A lone phenylalanine is the only aromatic residue in the site examined here, a largely helical patch on the small ribosomal subunit protein bS6. The binder is a nanobody, numbered sequentially along its chain rather than by an antibody scheme. All structures and outcomes are computed from modelled interfaces, not measured.

Target sequence: MRHYEVMVILDPDLEERAVSPLIETFLAVVRNGGGKVEKVDTWGRRRLSYEINKKPEGIYSVIDINATPDVVKELDRQLNLNESVLRTKVLRPETH

Starting binder: EVQLVESGGGLVQAGGSLRLSCVASGIIISRNVMAWYRQPPGNERDWVATIYLGLTAYADSVKGRFTVSRDNAKNTLYLQMNSLEPEDTATYYCWDLKRNIWGQGTLVTVSS

The nanobody's CDR2 lies against the target helix that carries the phenylalanine, F26. CDR3 reaches target E15, A18, L22 and E83, while framework residues meet target R17, P21 and E24. Every swap is made in the binder, on the running best, which at first is the starting design.

## Trial 1: T50→I

T50, in CDR2, rests against target T25. If T50→I were made, predicted binding would be severely compromised.

Isoleucine touches target P21 as well as T25, but other contacts go, including the hydrogen bond from binder Y52 to target N82. The bulkier side chain may nudge its neighbours out of place.

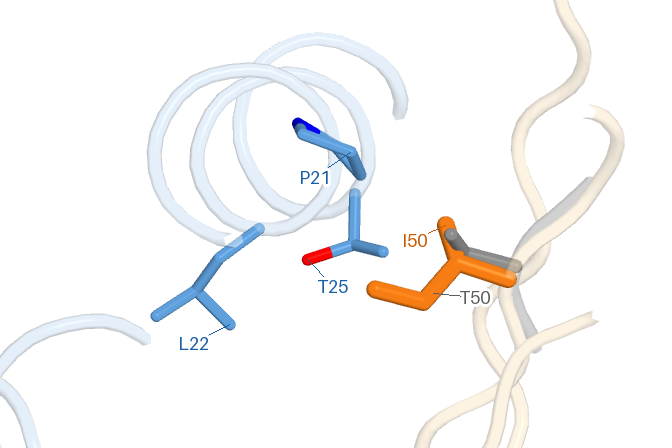
T50→I beside target P21, L22 and T25, with the old side chain gray, the new one orange and target residues blue. Only one of the repeated predictions is pictured each time, with dashes for its possible hydrogen bonds; the text follows the consensus of the predictions, so the two can differ.

## Trial 2: Y52→L and L97→E

Y52, in CDR2, lies against target F26 and hydrogen-bonds to N82, while L97, in CDR3, covers target A18 and L22. Here is the prediction for the pair: binding is sharply down.

No reliable binding arrangement emerges. Losing the aromatic ring or placing a charge on a nonpolar patch could each be responsible.

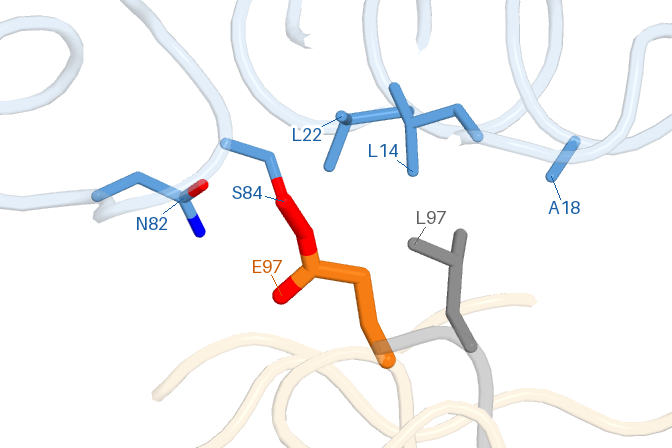
L97→E with target L14, A18, L22, N82 and S84.

## Trial 3: T50→E

Glutamate replaces the threonine that sits on target T25. Following T50→E, the target is expected to be bound far worse than by the running best.

The complex cannot be placed with confidence. Glutamate is longer and brings a negative charge near target E24, so both crowding and repulsion are plausible.

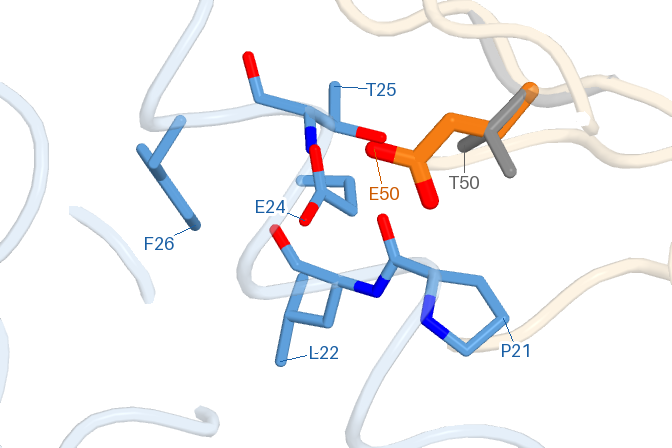
T50→E laid onto the earlier design's pose, with target P21, L22, E24, T25 and F26.

## Trial 4: T50→Q

Glutamine, about glutamate's size but neutral, takes the same spot against target T25. The T50→Q variant is predicted to bind the target far worse.

Its position is again uncertain. Removing the charge does not help, which suggests that size is the shared problem.

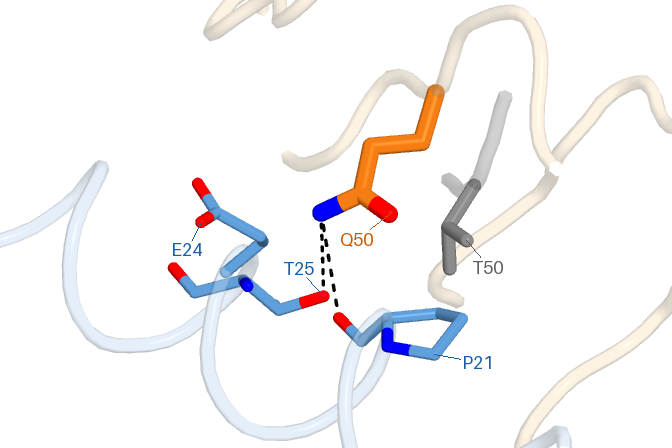
T50→Q with target P21, E24 and T25.

## Trial 5: L97→N

This time the leucine over target A18 and L22 changes alone. If L97→N were made, modelled binding would be badly weakened.

The binder finds no convincing fit. Asparagine is near leucine in size, but its amide gives up water at a cost, and these nonpolar target side chains offer no hydrogen bonds in return. The spot probably needs hydrocarbon.

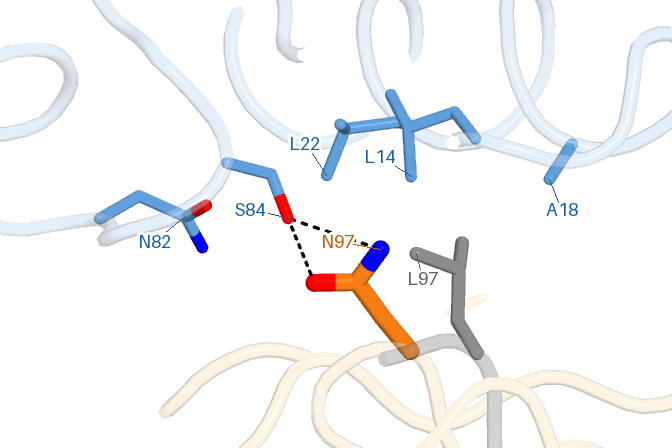
L97→N with target L14, A18, L22, N82 and S84.

## Trial 6: W95→M

W95, in CDR3, leans on target E15 and A18. Here is the computed call for W95→M: binding is up, and this variant becomes the running best.

Methionine only grazes target A18, and binder A57 loses touch with target T25. These contacts do not explain the gain, though a slimmer, flexible side chain may let the surfaces settle more comfortably.

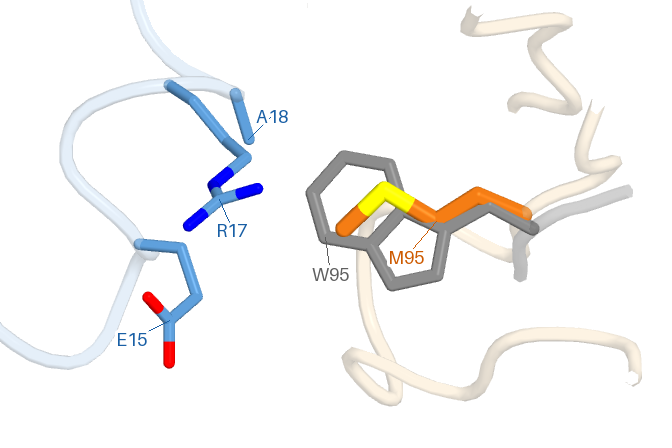
W95→M with target E15, R17 and A18.

## Trial 7: Y52→F

In the running best, Y52 rests on target F26, without its earlier hydrogen bond to N82. Following Y52→F, the target is predicted to be bound worse than by the running best.

Phenylalanine keeps target F26 and adds L81 and N82, while binder L55 trades target A28 for Q78. The contacts give no clear reason for the loss. Tyrosine stays.

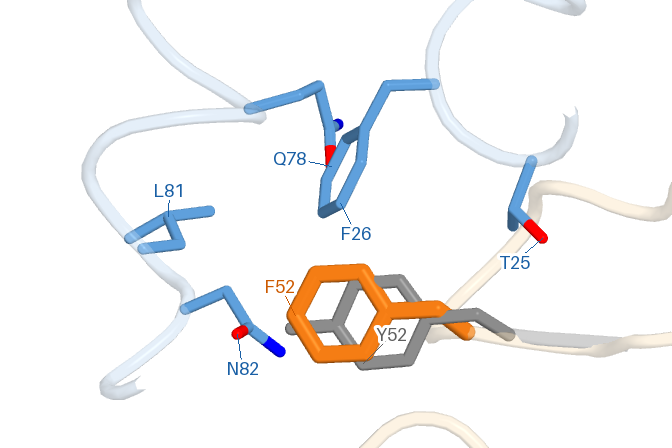
Y52→F with target T25, F26, Q78, L81 and N82.

## Trial 8: T50→M

T50 now touches target P21 and T25 and hydrogen-bonds to the latter. The T50→M variant binds the target far worse in the prediction.

No dependable pose results. Even a flexible, nonpolar side chain seems too long here, and methionine also lacks the hydroxyl.

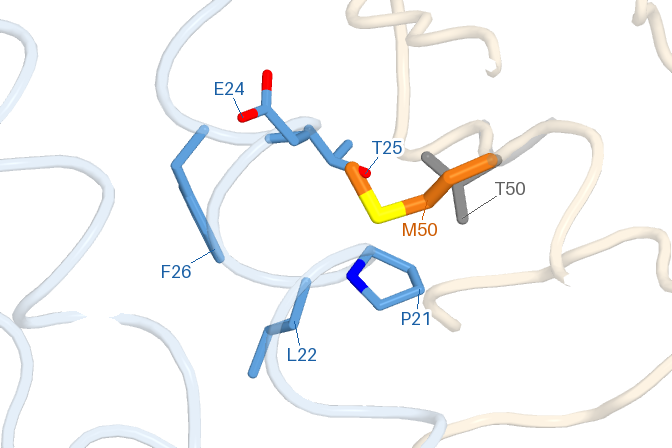
T50→M laid onto the earlier design's pose, with target P21, L22, E24, T25 and F26.

## Trial 9: V33→T

V33, in CDR1, sits against target L22. If V33→T were made, predicted binding would be essentially untouched.

Threonine, shaped much like valine, keeps target L22 and adds a hydrogen bond to N82. Binder Y52 gains target N82 and binder A57 regains T25, but binder L55 slips off T25 and A28. Gains and losses may cancel, and the swap is not kept.

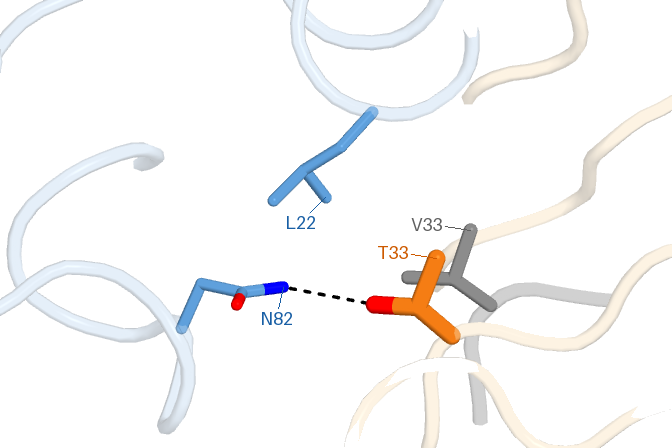
V33→T with target L22 and N82.

## Trial 10: T50→Y and K98→Q

T50 touches target P21 and hydrogen-bonds to T25, and K98, in CDR3, forms a salt bridge with target E83. Here is the prediction for these swaps: binding is far down.

The model yields no trustworthy complex. A large ring at position 50 fits the crowding explanation, but the lost positive charge may also matter.

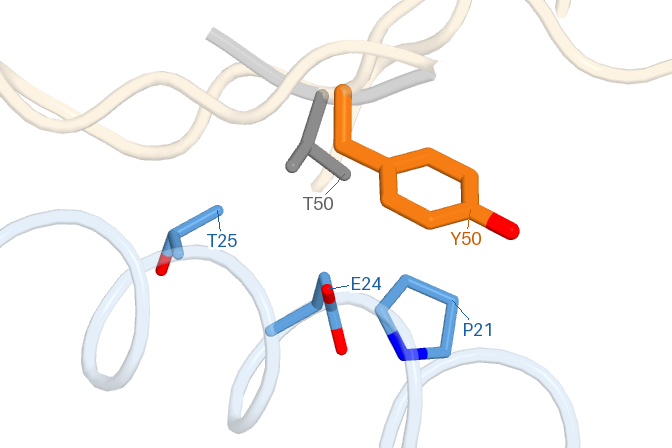
T50→Y with target P21, E24 and T25.

## Trial 11: T56→L and L97→A

T56, in CDR2, only brushes target A28 and R31, whereas L97 lies on target A18 and L22. Following both swaps, the target is expected to be bound much worse than by the running best.

The binder's placement is unresolved. Alanine may be too short to cover the nonpolar patch, although an effect of T56→L cannot be excluded.

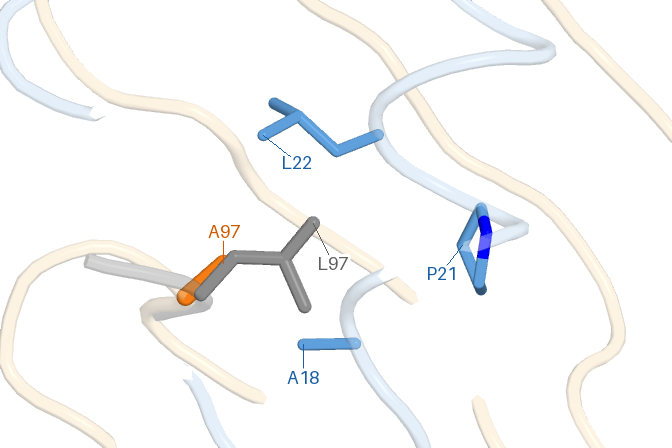
L97→A laid onto the earlier design's pose, with target A18, P21 and L22.

## Trial 12: N32→H and V33→T

Both residues are in CDR1, where N32 has no lasting target contact and V33 touches target L22. The double variant is predicted to bind the target better, and it becomes the running best.

T33 again hydrogen-bonds to target N82, with the neighbouring shifts seen in trial 9. H32 just grazes target E83, and binder K98 gains a hydrogen bond to that residue's backbone. Since V33→T alone made little difference, histidine seems to tip the balance, by itself or together with threonine, perhaps by steadying the edge near E83.

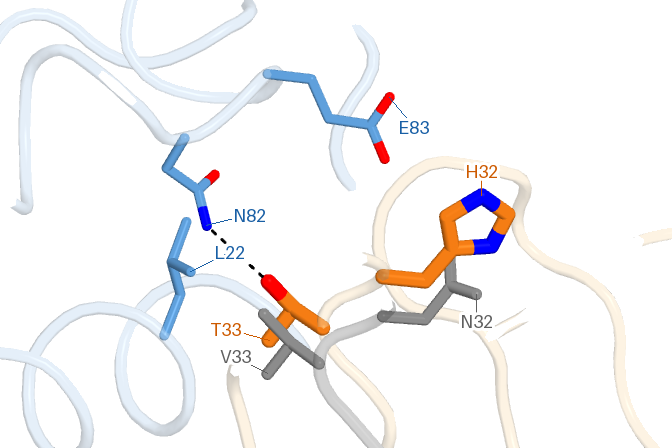
V33→T and N32→H with target L22, N82 and E83.

## Trial 13: T33→Q

T33 lies on target L22 and hydrogen-bonds to N82. If T33→Q were made, computed binding would fall steeply.

Glutamine gives up target N82 and bonds instead to T25 and the backbone of L22. Binder K98 exchanges its salt bridge with target D11 for one with E83 and loses its backbone hydrogen bond, while binder R99 loses its own bridge to E83. The longer side chain seems to win local bonds at the price of disturbing CDR3.

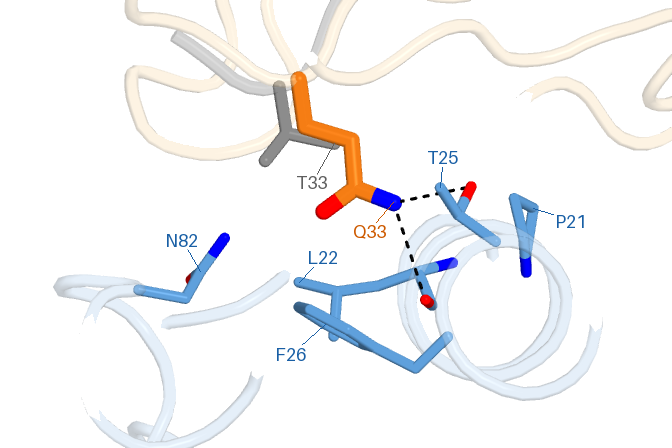
T33→Q with target P21, L22, T25, F26 and N82.

## Trial 14: L97→F and N100→R

L97 covers target A18 and L22, and N100, also in CDR3, hydrogen-bonds to target E15. Here is the modelled call for the pair: binding is down.

F97 adds target P21, and R100 forms a salt bridge with target E15 and a hydrogen bond to the backbone of D13. Binder W47, however, loses target E24. The larger side chains may shift the binder, but neither can be blamed alone.

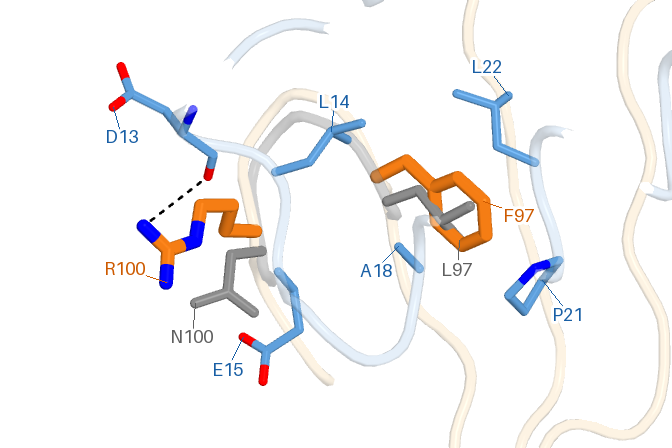
L97→F and N100→R with target D13, L14, E15, A18, P21 and L22.

## Trial 15: A57→P

A57, in CDR2, sits against target E24 and T25. Following A57→P, the target is predicted to be bound about as well as by the running best.

Proline keeps the same partners. Binder T50 gains a hydrogen bond to the backbone of target P21, and binder Y52 moves from target F26 to T25. The compact ring appears to fit without net benefit, so alanine stays.

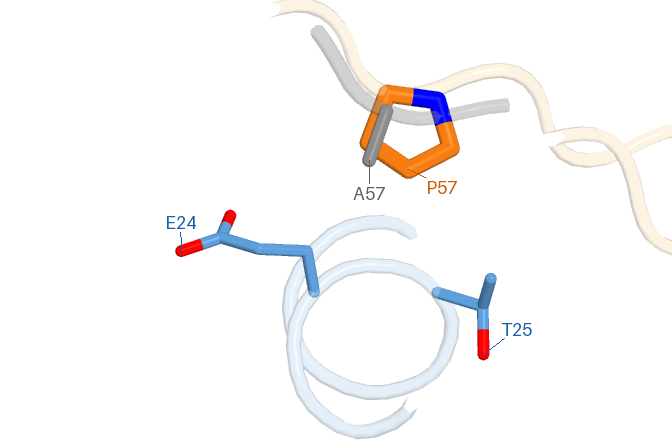
A57→P with target E24 and T25.

## Trial 16: T50→K and R99→L

T50 rests on target T25, and R99, in CDR3, forms a salt bridge with target E83. This variant is expected to bind the target far worse.

No credible docking is found. Lysine might seem a match for nearby target E24, but like every replacement tried at position 50, it is larger than threonine. Losing the salt bridge may add to the damage.

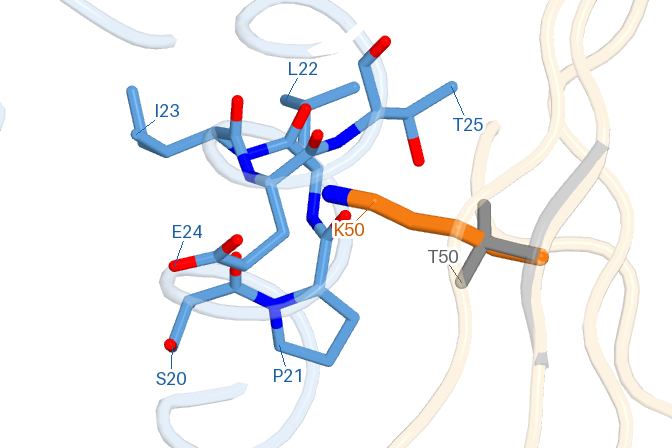
T50→K laid onto the earlier design's pose, with target S20, P21, L22, I23, E24 and T25.

## Trial 17: Y52→F

Y52 now touches target F26 and N82, in a binder that carries H32 and T33. If Y52→F were made here, predicted binding would improve, so the swap is kept.

Phenylalanine retains those partners and adds target L81, although binder K98 loses its hydrogen bond to the backbone of target E83. The same swap lowered predicted binding in trial 7 with the same partners for the ring, so the changes in CDR1 appear decisive. Perhaps T33 satisfies target N82, leaving the tyrosine hydroxyl dispensable beside nonpolar L81.

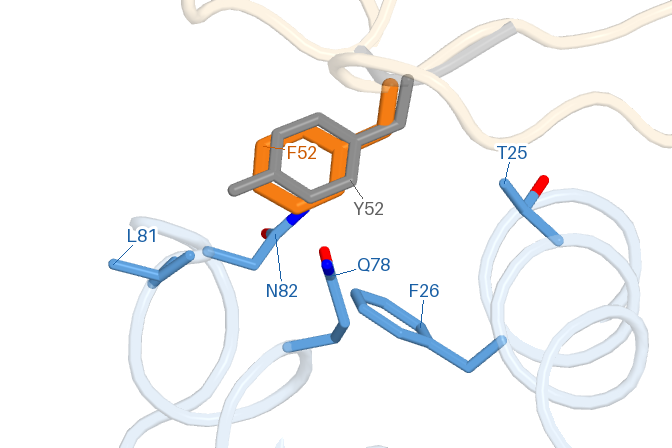
Y52→F with target T25, F26, Q78, L81 and N82.

## What the target wants

The overall best design carries N32→H, V33→T, Y52→F and W95→M. It is predicted to bind far better than the start, with a confidently modelled interface.

Final binder: EVQLVESGGGLVQAGGSLRLSCVASGIIISRHTMAWYRQPPGNERDWVATIFLGLTAYADSVKGRFTVSRDNAKNTLYLQMNSLEPEDTATYYCMDLKRNIWGQGTLVTVSS

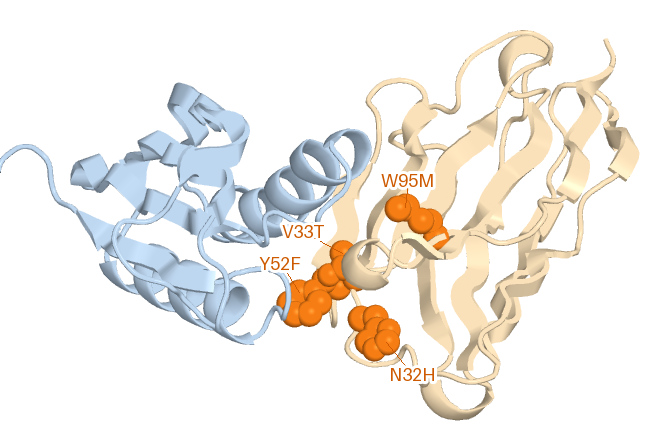
The whole final complex, with the target pale blue, the binder pale orange and side chains that differ from the start as orange spheres.

The predictions favor a nonpolar centre, with binder L97 over target A18 and L22, and an aromatic ring at binder position 52 against target F26. Phenylalanine is preferred there once H32 and T33 are present, with T33 short enough to sit on target L22 while bonding to N82. Binder L53 and L55 extend the nonpolar cover to target L81 and V29. Position 50 favors small threonine against target T25, position 57 accepts alanine or proline, and position 95 prefers methionine to tryptophan.

At the rim, binder K98 and R99 pair with target D11 and E83, and binder N100 hydrogen-bonds to target E15, though none was changed alone. Framework Y37, W47 and W102, left untested, hold target R17, P21 and E24.

The predictions argue against larger side chains at binder position 50, polar ones at 97 and long glutamine at 33, and against assuming that more contacts mean tighter binding.